A single tryptophan, set in a helix, stands out in a site that otherwise mixes histidines, glutamates and a variety of mostly hydrophobic and aromatic side chains. The site belongs to sirohydrochlorin cobaltochelatase from Bacillales, and the sequence used here may be only one domain of the enzyme. The binder is a nanobody, numbered sequentially along its chain rather than by an antibody scheme.

Target sequence: MAQRGVLVIAHGSSKPEWVQLVDDAVSRVRLDLPVEVGYLEMVPGRAIVDAIQSLRRRGVDEIIAVPLFVSSGSTHIEEIGYFLGVIAKPRLSFEEKPIPLEIPVHYTPAMDGHPLIGEIVTERARKLSQRPEEEVVVLVGHGSEVPGFREKWEEGANQLAAQVQRALGFRQAVYASLHPDHLHEVVRTWSAQHRVLVLPLFLSEGYFTKKVIPSKLAGLEYVYSGETYLPHPLISRWIEEMVRDAIGQSRRAPSAATQ

Starting nanobody: QVKLQESGGGLVQPGGSLRLSCASSVPISSLSIMGWYRQAPGKQRELVAGITRRGTKFYADSVKGRFTISRDDAKNTVFLQMNSLTTEDTAVYYCNAGELYGGATEYYWGQGTQVTVSS

Predicted structure:
């Protein structure tokens, strides 16, 4: 009988507190399946290949890989998918060969504009809002200057903007990227006539949310707490949802003969 | 914070070769990714090639098989070997590097070096 396992993939960091935030979120995942975290970089002994080996030692013979990334617009998403052998025609041409895995791997979407992520962003916006019908939300994300990847950032972020606007009745919700650098101009434009709430589309607090974003907004009027996706219980629920969706998609389709 | 200096550009005939170099002011072993982009007049800047700290190399389809990216950690330098050049390769070539901060990447750019392929 096949034994499924979950591989949560995160970027990694040299900062232990960053790694702890991810580990805590994964530790709260409630699935009747083995779950491991693999880091792309900077966490010795806990790389993606180490996590796969750990799952295999636990008897896993089918992997559901969940990328704990804010956006499909990250080139790392494509790199990871290629490396795991689940992307046949990546947009980038890689010189190295994929890992020679001998078991099936199912690669889920990133966070993007998922409804559970929209709930987190809405909660962050609600804390800052006073009169939503008179306020504008600016969602700030890393973005990308690479064609194709830039558009994936925009697509996911615009989906979140629509969700937040609809949920609380904001006058407008828009996305502004750091790459390309659109943040200052977007906030300057809207803040001329409206109270502007700035919300970061980032996994955890750090250099970008504490320094880069405030620096780019110097001299402008805006409301900003710097709260990020983590910590939040819905990140653990999002991982569970991605796994359940992947299991449901792997089921054989019902016969269409009775139409 | 990170300074990048390109060199090796110039004029070359079709079918010729050039080798671009990008020197870094910091150890390249501390950078998560380095690469090359190019921009021809009137066109958007496009990815040419990249190399990660882990040594993973990737290329735009238009240059695969003709261009090779490499790195020398001891010299803090990344190279782009460009073979079988065509007039379509004429552009300003920019070195790019990424430094990781808590799951997000700050990018740095060189000032560019001109490559002109003309008979």
């Amino acid at each position: 009988m096949a034994q499924r396992g979950v591989l949560v993939i995160a970027h990694g960091s040299s900062k232990p507190e960053w790694v702890q935030l991810v580990d805590d979120a994964v530790s709260r995942v409630r699935l009747d399946l083995p779950v491991e975290v693999g880091y792309l970089e900077m966490v010795p002994g806990r790389a993606i290949v180490d996590a796969i080996q750990s799952l295999r030692r636990r008897g896993v013979d089918e992997i559901i890989a969940v990328p704990l990334f804010v956006s499909s617009g990250s080139t790392h998403i494509e790199e990871i998918g290629y490396f795991l052998g689940v992307i046949a025609k990546p947009r980038l041409s890689f010189e190295e060969k994929p890992i020679p895995l001998e078991i099936p791997v199912h690669y889920t979407p990133a966070m993007d504009g998922h409804p559970l992520i929209g709930e987190i962003v809405t909660e962050r916006a609600r804390k800052l809002s006073q009169r939503p019908e008179e306020e504008v939300v600016v969602l700030v994300g890393h973005g990308s200057e690479v064609p194709g990847f830039r558009e994936k950032w925009e697509e996911g972020a615009n989906q979140l903007a629509a969700q937040v606007q609809r949920a609380l009745g904001f006058r407008q919700a828009v996305y502004a990227s750091l790459h390309p650098d659109h943040l200052h101009e977007v906030v300057r434009t809207w803040s001329a006539q409206h109270r502007v709430l700035v919300l970061p589309l980032f996994l955890s607090e750090g250099y970008f949310t504490k320094k880069v974003i405030p620096s780019k907004l110097a001299g402008l009027e805006y409301v900003y707490s710097g709260e990020t996706y983590l910590p939040h219980p819905l990140i653990s629920r999002w991982i569970e949802e991605m796994v359940r969706d992947a299991i449901g998609q792997s089921r054989r389709a019902p016969s269409a003969a009775t139409q | 914070q990170v300074k990048l200096q390109e060199s090796g550009g110039g004029l070359v005939q079709p079918g010729g070769s050039l080798r671009l170099s990008c020197a870094s002011s910091v150890p390249i072993s501390s950078l998560s990714i380095m690469g090359w982009y190019r921009q021809a007049p009137g066109k958007q800047r496009e990815l040419v090639a990249g190399i990660t700290r882990r040594g993973t190399k990737f290329y735009a389809d238009s240059v695969k098989g003709r261009f090779t990216i490499s790195r020398d950690d001891a010299k803090n330098t990344v190279f782009l070997q460009m073979n079988s050049l065509t007039t379509e390769d004429t552009a300003v070539y920019y070195c790019n590097a990424g430094e990781l901060y808590g799951g997000a990447t700050e990018y740095y750019w060189g000032q560019g070096t001109q490559v002109t392929v003309s008979s």

All structures and binding effects are predictions and may be mistaken. Each candidate carries one mutation and is compared with the baseline, the best design up to that point. The first baseline is the starting nanobody, which cannot be placed on the target with confidence.

## Candidate 1: position 106

The mutation E to R at position 106 reverses a charge in CDR3. With no dependable starting pose, the glutamate has no assignable partner. The predicted takeaway is that binding deteriorates. The arginine variant is also poorly placed, so no contact explains the decline, and E106 stays.

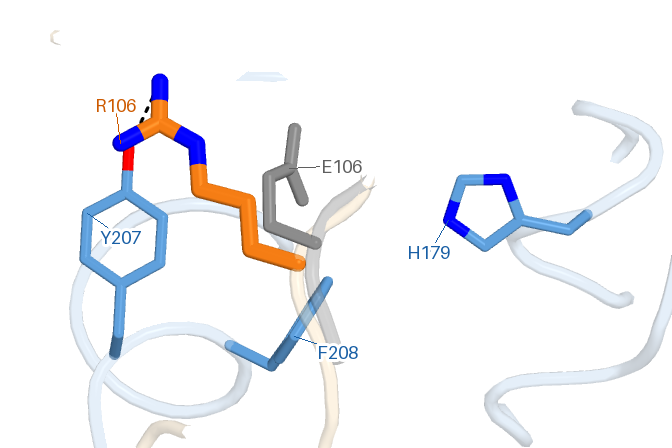
E to R at position 106, with the old side chain in gray, the new one in orange and target residues H179, Y207 and F208 in blue. Only one of the repeated predictions is pictured each time, with dashes for its possible hydrogen bonds; a bond that most other predictions lack is treated as absent in the text.

## Candidate 2: position 32

In CDR1, S to R at position 32 replaces a small polar residue whose contacts are uncertain. Modelled in complex with the target, this variant is seemingly neither stronger nor weaker as a binder. The arginine lies against the target's E41 and H76, forming a salt bridge with the first and a hydrogen bond with the second. These pairings may only repay the cost of desolvating and ordering a long, charged side chain. The baseline keeps S32.

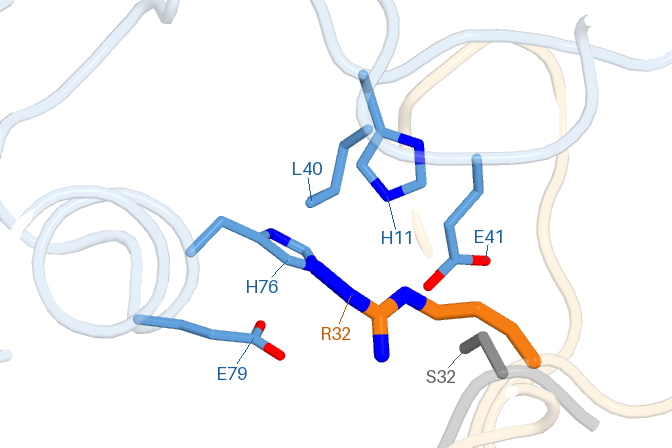
S to R at position 32, shown with target residues H11, L40, E41, H76 and E79.

## Candidate 3: position 58

The change F to Y at position 58 adds a hydroxyl to a CDR2 ring that cannot yet be located reliably on the target. After this mutation, the nanobody is predicted to bind more loosely. Its placement remains ambiguous, leaving the cause unknown, and F58 is retained.

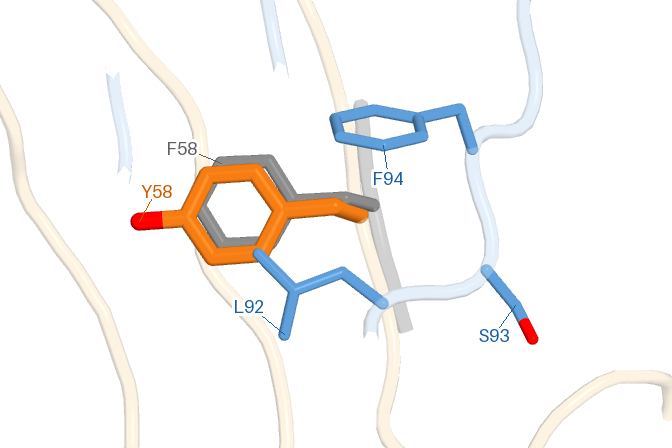
F to Y at position 58, shown with target residues L92, S93 and F94.

## Candidate 4: position 102

With G to M at position 102, a CDR3 glycine of undetermined contacts acquires a long hydrophobic side chain. The computed call is that binding is down. No trustworthy pose emerges to say why, although glycine permits backbone shapes that methionine disfavors. The mutation is dropped.

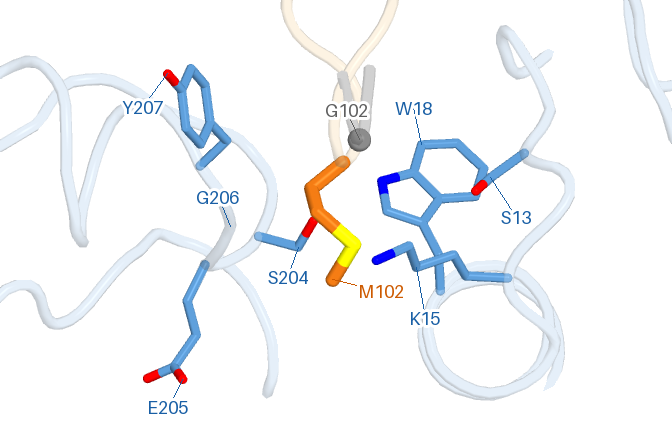
G to M at position 102, shown with target residues including S13, K15, W18 and Y207.

## Candidate 5: position 52

In CDR2, T to N at position 52 exchanges a branched alcohol, again without a known partner, for an amide. The takeaway from the model is that predicted binding improves. The nanobody now has a defined placement in which N52 forms a hydrogen bond with the target's helical E79. An amide is a good donor to a carboxylate and reaches farther than threonine's hydroxyl, which plausibly helps to anchor the loop. This candidate becomes the baseline.

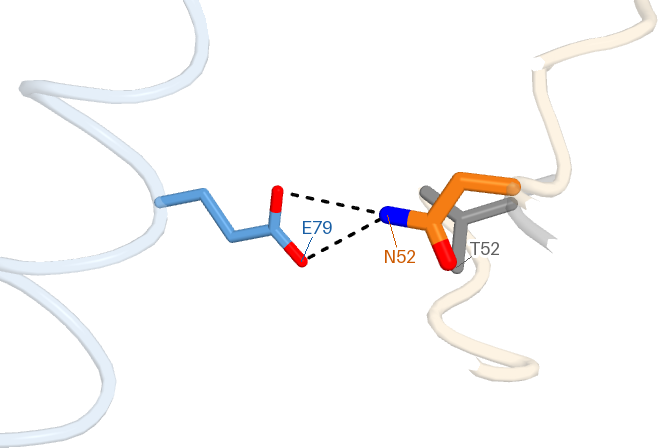
T to N at position 52, shown with target residue E79.

## Candidate 6: position 100

The mutation L to D at position 100 puts an acid in place of a CDR3 leucine that rests against the target's H11. In the modelled complex, the variant appears to be a far stronger binder. The aspartate still lies against H11 and now forms hydrogen bonds with both it and the target's H76. Histidines offer polar groups that leucine cannot satisfy, and pairing with them seems to outweigh two costs: the target's like-charged E41 is close by, and the binder's Y107 loses contact with the target's H142. D100 joins N52 in the baseline.

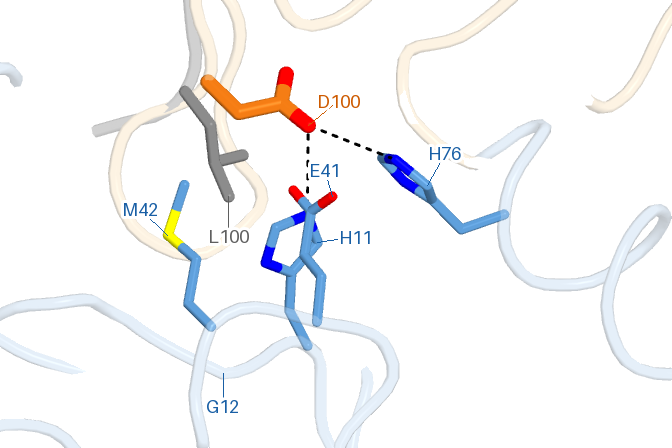
L to D at position 100, shown with target residues H11, G12, E41, M42 and H76.

## Candidate 7: position 59

The change Y to D at position 59 removes a CDR2 tyrosine that forms a hydrogen bond with the target's E95 and pairs, backbone to backbone, with its S93. After this mutation, the nanobody is predicted to bind more tightly.

The pose shifts, and D59 makes a backbone hydrogen bond with the target's R91. The binder's K57 leaves the target's E95 and takes over the backbone pairing with S93. The binder's T56 trades the target's F83 for L92, while its F58 gains contact with the target's V146. CDR2 thus slides along the target loop, and the benefit probably comes from this new register more than from any one contact of the aspartate. D59 is carried forward.

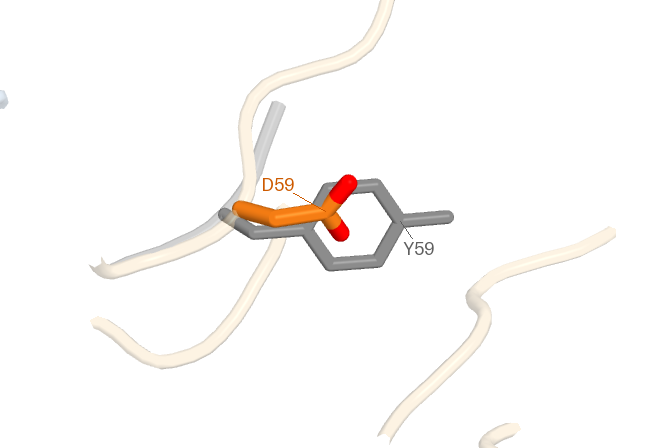
Y to D at position 59, with the old binder laid onto the new pose and no target residue close enough to be drawn.

## Candidate 8: position 102

The mutation G to Y at position 102 introduces a ring where the CDR3 glycine only grazes the target's H11, G12, S13 and W18. The predicted call is that binding is sharply down. The tyrosine does lie against W18, and the binder's A104 gains contact with the target's H142, so added contacts are no guarantee of a better fit. The loop probably needs glycine's small size or backbone freedom here, in keeping with the methionine result. G102 stays.

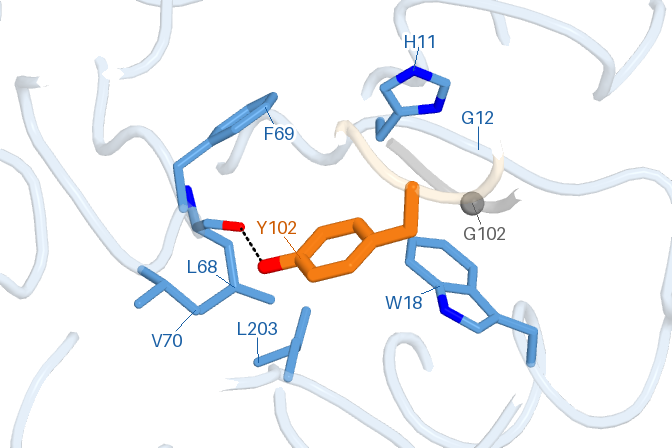
G to Y at position 102, shown with target residues including H11, G12, W18 and F69.

## Candidate 9: position 104

In CDR3, A to V at position 104 enlarges an alanine that sits against the target's F208. Here the modelled takeaway is that binding deteriorates greatly. Valine touches the target's F202 as well as F208, but the binder's Y101 loses F208, and its T105 loses a backbone hydrogen bond with the target's H179. Bulk that branches next to the backbone may push the neighboring residues out of place. The baseline is unchanged.

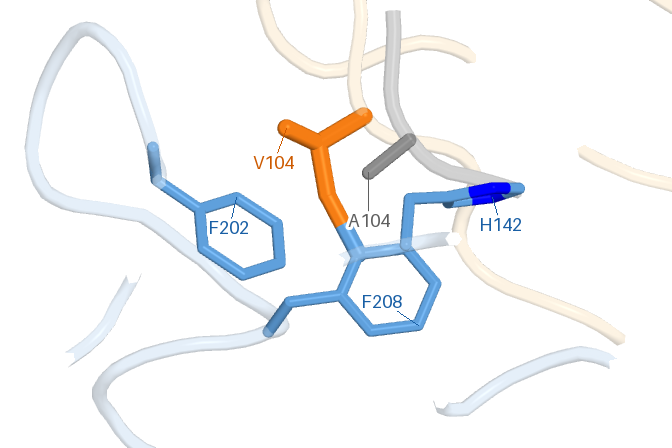
A to V at position 104, shown with target residues H142, F202 and F208.

## Candidate 10: position 104

The change A to W at position 104 replaces the same methyl group, and its contact with the target's F208, with the largest side chain. Modelled with the target, this variant is seemingly a weaker binder. W104 makes a backbone hydrogen bond with the target's H179 but does not settle against F208. The binder's D100 regains a hydrogen bond with the target's H76 and moves away from E41. However, the binder's Y101 loses the target's Y207, and its T105 loses a backbone hydrogen bond with the target's H142. The loop apparently rearranges around the indole at a net cost, and A104 is kept.

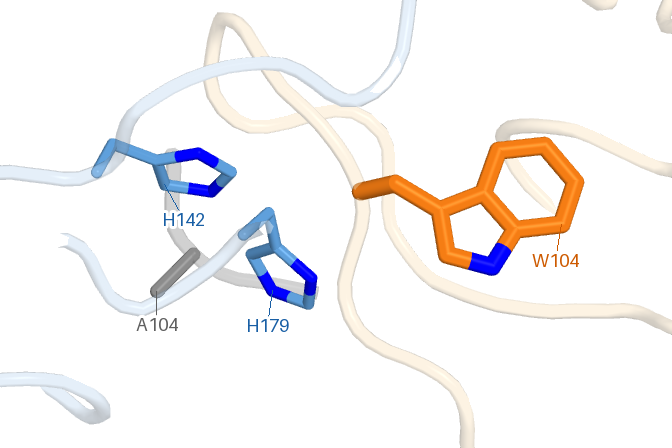
A to W at position 104, with the old binder laid onto the new pose and target residues H142 and H179 drawn.

## Candidate 11: position 101

With Y to R at position 101, a positive charge replaces the CDR3 ring that lies against the target's Y207 and F208. After this mutation, the nanobody is expected to bind much more loosely. Arginine keeps only Y207 of that pair, and the binder's T105 loses its backbone hydrogen bonds with the target's H142 and H179. A rigid aromatic ring probably both covers this hydrophobic patch and braces the loop, so Y101 remains.

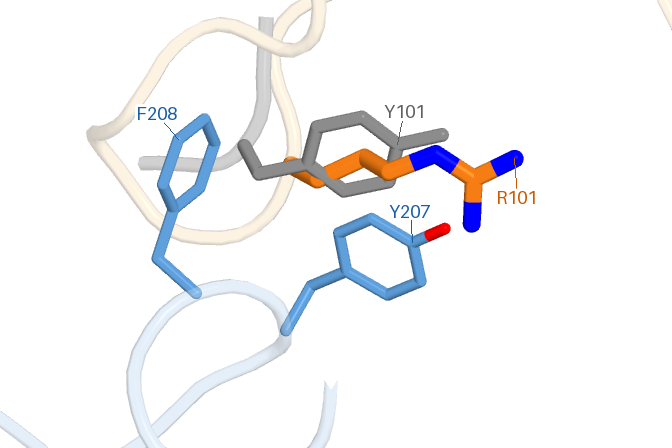
Y to R at position 101, shown with target residues Y207 and F208.

## Candidate 12: position 54

The mutation R to S at position 54 shortens a CDR2 arginine that lies against the target's L40, E41, F83 and E96 and forms salt bridges with E41 and E79. The computed call is that binding is far down. Serine finds no lasting partner, and the binder's F58 loses the target's V146. Elsewhere, the binder's G102 gains a backbone hydrogen bond with the target's W18, and its W109 meets the target's E145, but these do not compensate. This acidic pocket with hydrophobic walls appears to need arginine's reach and charge. R54 is retained.

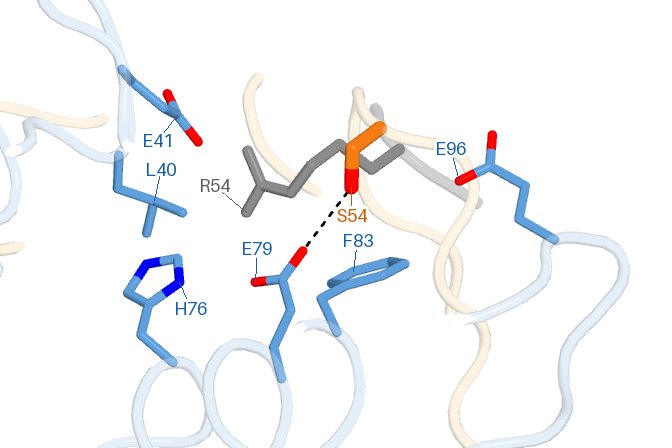
R to S at position 54, shown with target residues L40, E41, H76, E79, F83 and E96.

## Candidate 13: position 100

The change D to L at position 100 restores the original CDR3 residue. In the baseline, the aspartate forms a hydrogen bond with the target's H11, touches its M42 and sits near its E41. The predicted takeaway is that binding deteriorates markedly. Leucine merely rests against H11. Because the same preference appears before and after the pose shift, polar pairing with this histidine probably matters more than relief from the nearby like charge. D100 stays.

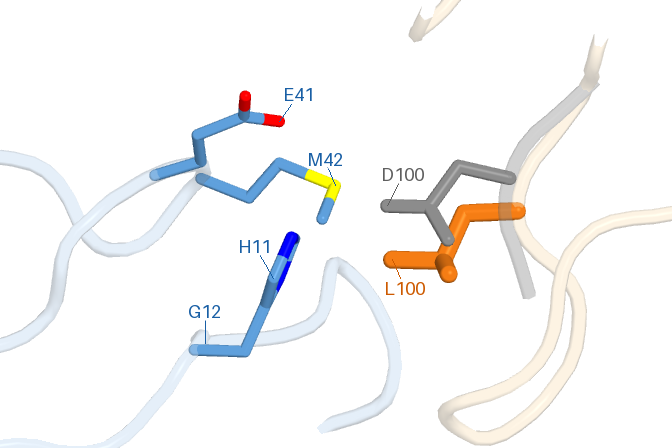
D to L at position 100, shown with target residues H11, G12, E41 and M42.

## Candidate 14: position 104

The mutation A to L at position 104 lengthens the CDR3 side chain that meets the target's F208. In the modelled complex, the variant seems a weaker binder. Leucine reaches the target's H142, F202 and F208, so the contacts alone do not explain the loss. Every larger residue tried here fares worse than alanine, which suggests limited room. Valine fares worst, perhaps because branching beside the backbone adds to the penalty. The baseline keeps A104.

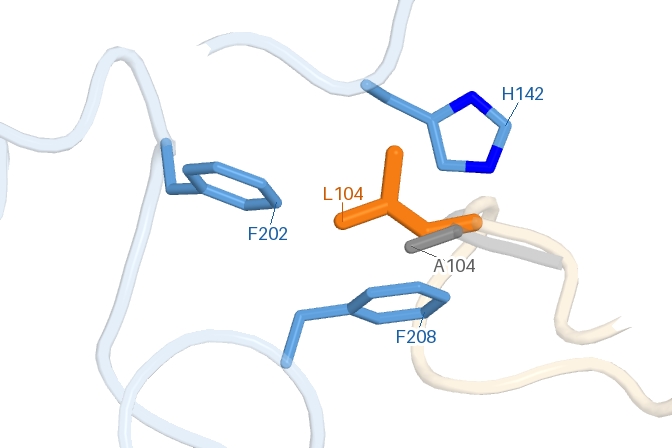
A to L at position 104, shown with target residues H142, F202 and F208.

## Candidate 15: position 102

With G to L at position 102, an aliphatic side chain replaces the CDR3 glycine that brushes the target's H11, G12, S13 and W18. After this mutation, the nanobody is predicted to bind far more loosely. Leucine lies against W18, and the binder's A104 gains the target's F202. As with tyrosine, touching the tryptophan seems not to repay the crowding or strain in the loop, and G102 is kept.

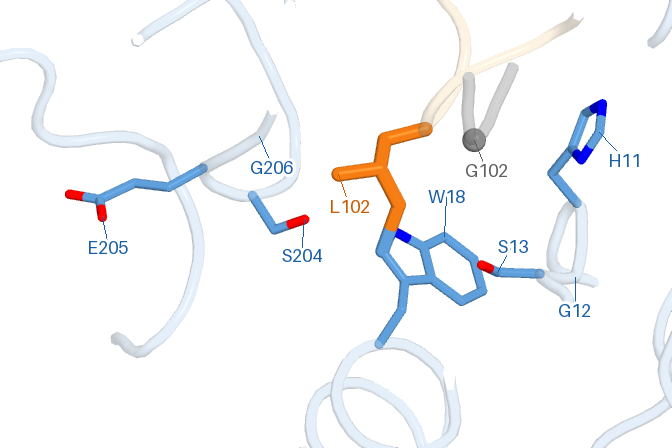
G to L at position 102, shown with target residues including H11, G12, S13 and W18.

## The resulting design

The best design is candidate 7, which combines T to N at position 52, Y to D at position 59 and L to D at position 100. It is predicted to bind far better than the starting nanobody, and its interface is modelled with confidence.

Final sequence: QVKLQESGGGLVQPGGSLRLSCASSVPISSLSIMGWYRQAPGKQRELVAGINRRGTKFDADSVKGRFTISRDDAKNTVFLQMNSLTTEDTAVYYCNAGEDYGGATEYYWGQGTQVTVSS

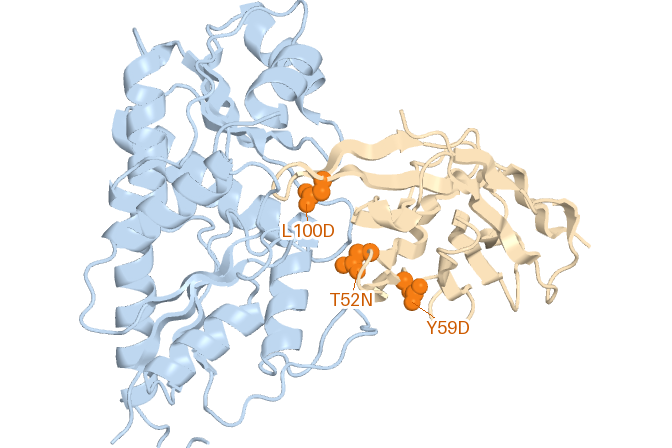
The whole final complex, with the target in pale blue, the binder in pale orange and the side chains that differ from the start as orange spheres.

## What the target favors

In CDR2, the predictions favor side chains that complement the target's acids. The binder's R54 bridges E41 and E79, while its N52 and T56 form hydrogen bonds with E79. Aspartate at binder position 59 favors a register in which K57 and D59 make backbone bonds with the target's S93 and R91, and F58 lies against the target's R91, L92, V146 and P147.

In CDR3, they favor aspartate at position 100 for the target's H11, an aromatic ring at 101 for its Y207 and F208, glycine at 102 and alanine at 104. This arrangement lets the binder's T105 form backbone bonds with the target's H142 and H179, while its E106 engages Y207 and its Y107 rests on H179.

The framework adds modelled contacts that no candidate tests. The binder's Y37 and R45 engage the target's E145, its L47 meets V146, and its D61 pairs with R91, although the binder's like-charged K64 is also close to that arginine.

The predictions argue most clearly against shortening the binder's R54, placing leucine at 100 or arginine at 101, and enlarging 102 or 104. The target's W18, F202 and F208 offer hydrophobic surface, but every larger side chain tried at those two small positions lowers predicted binding.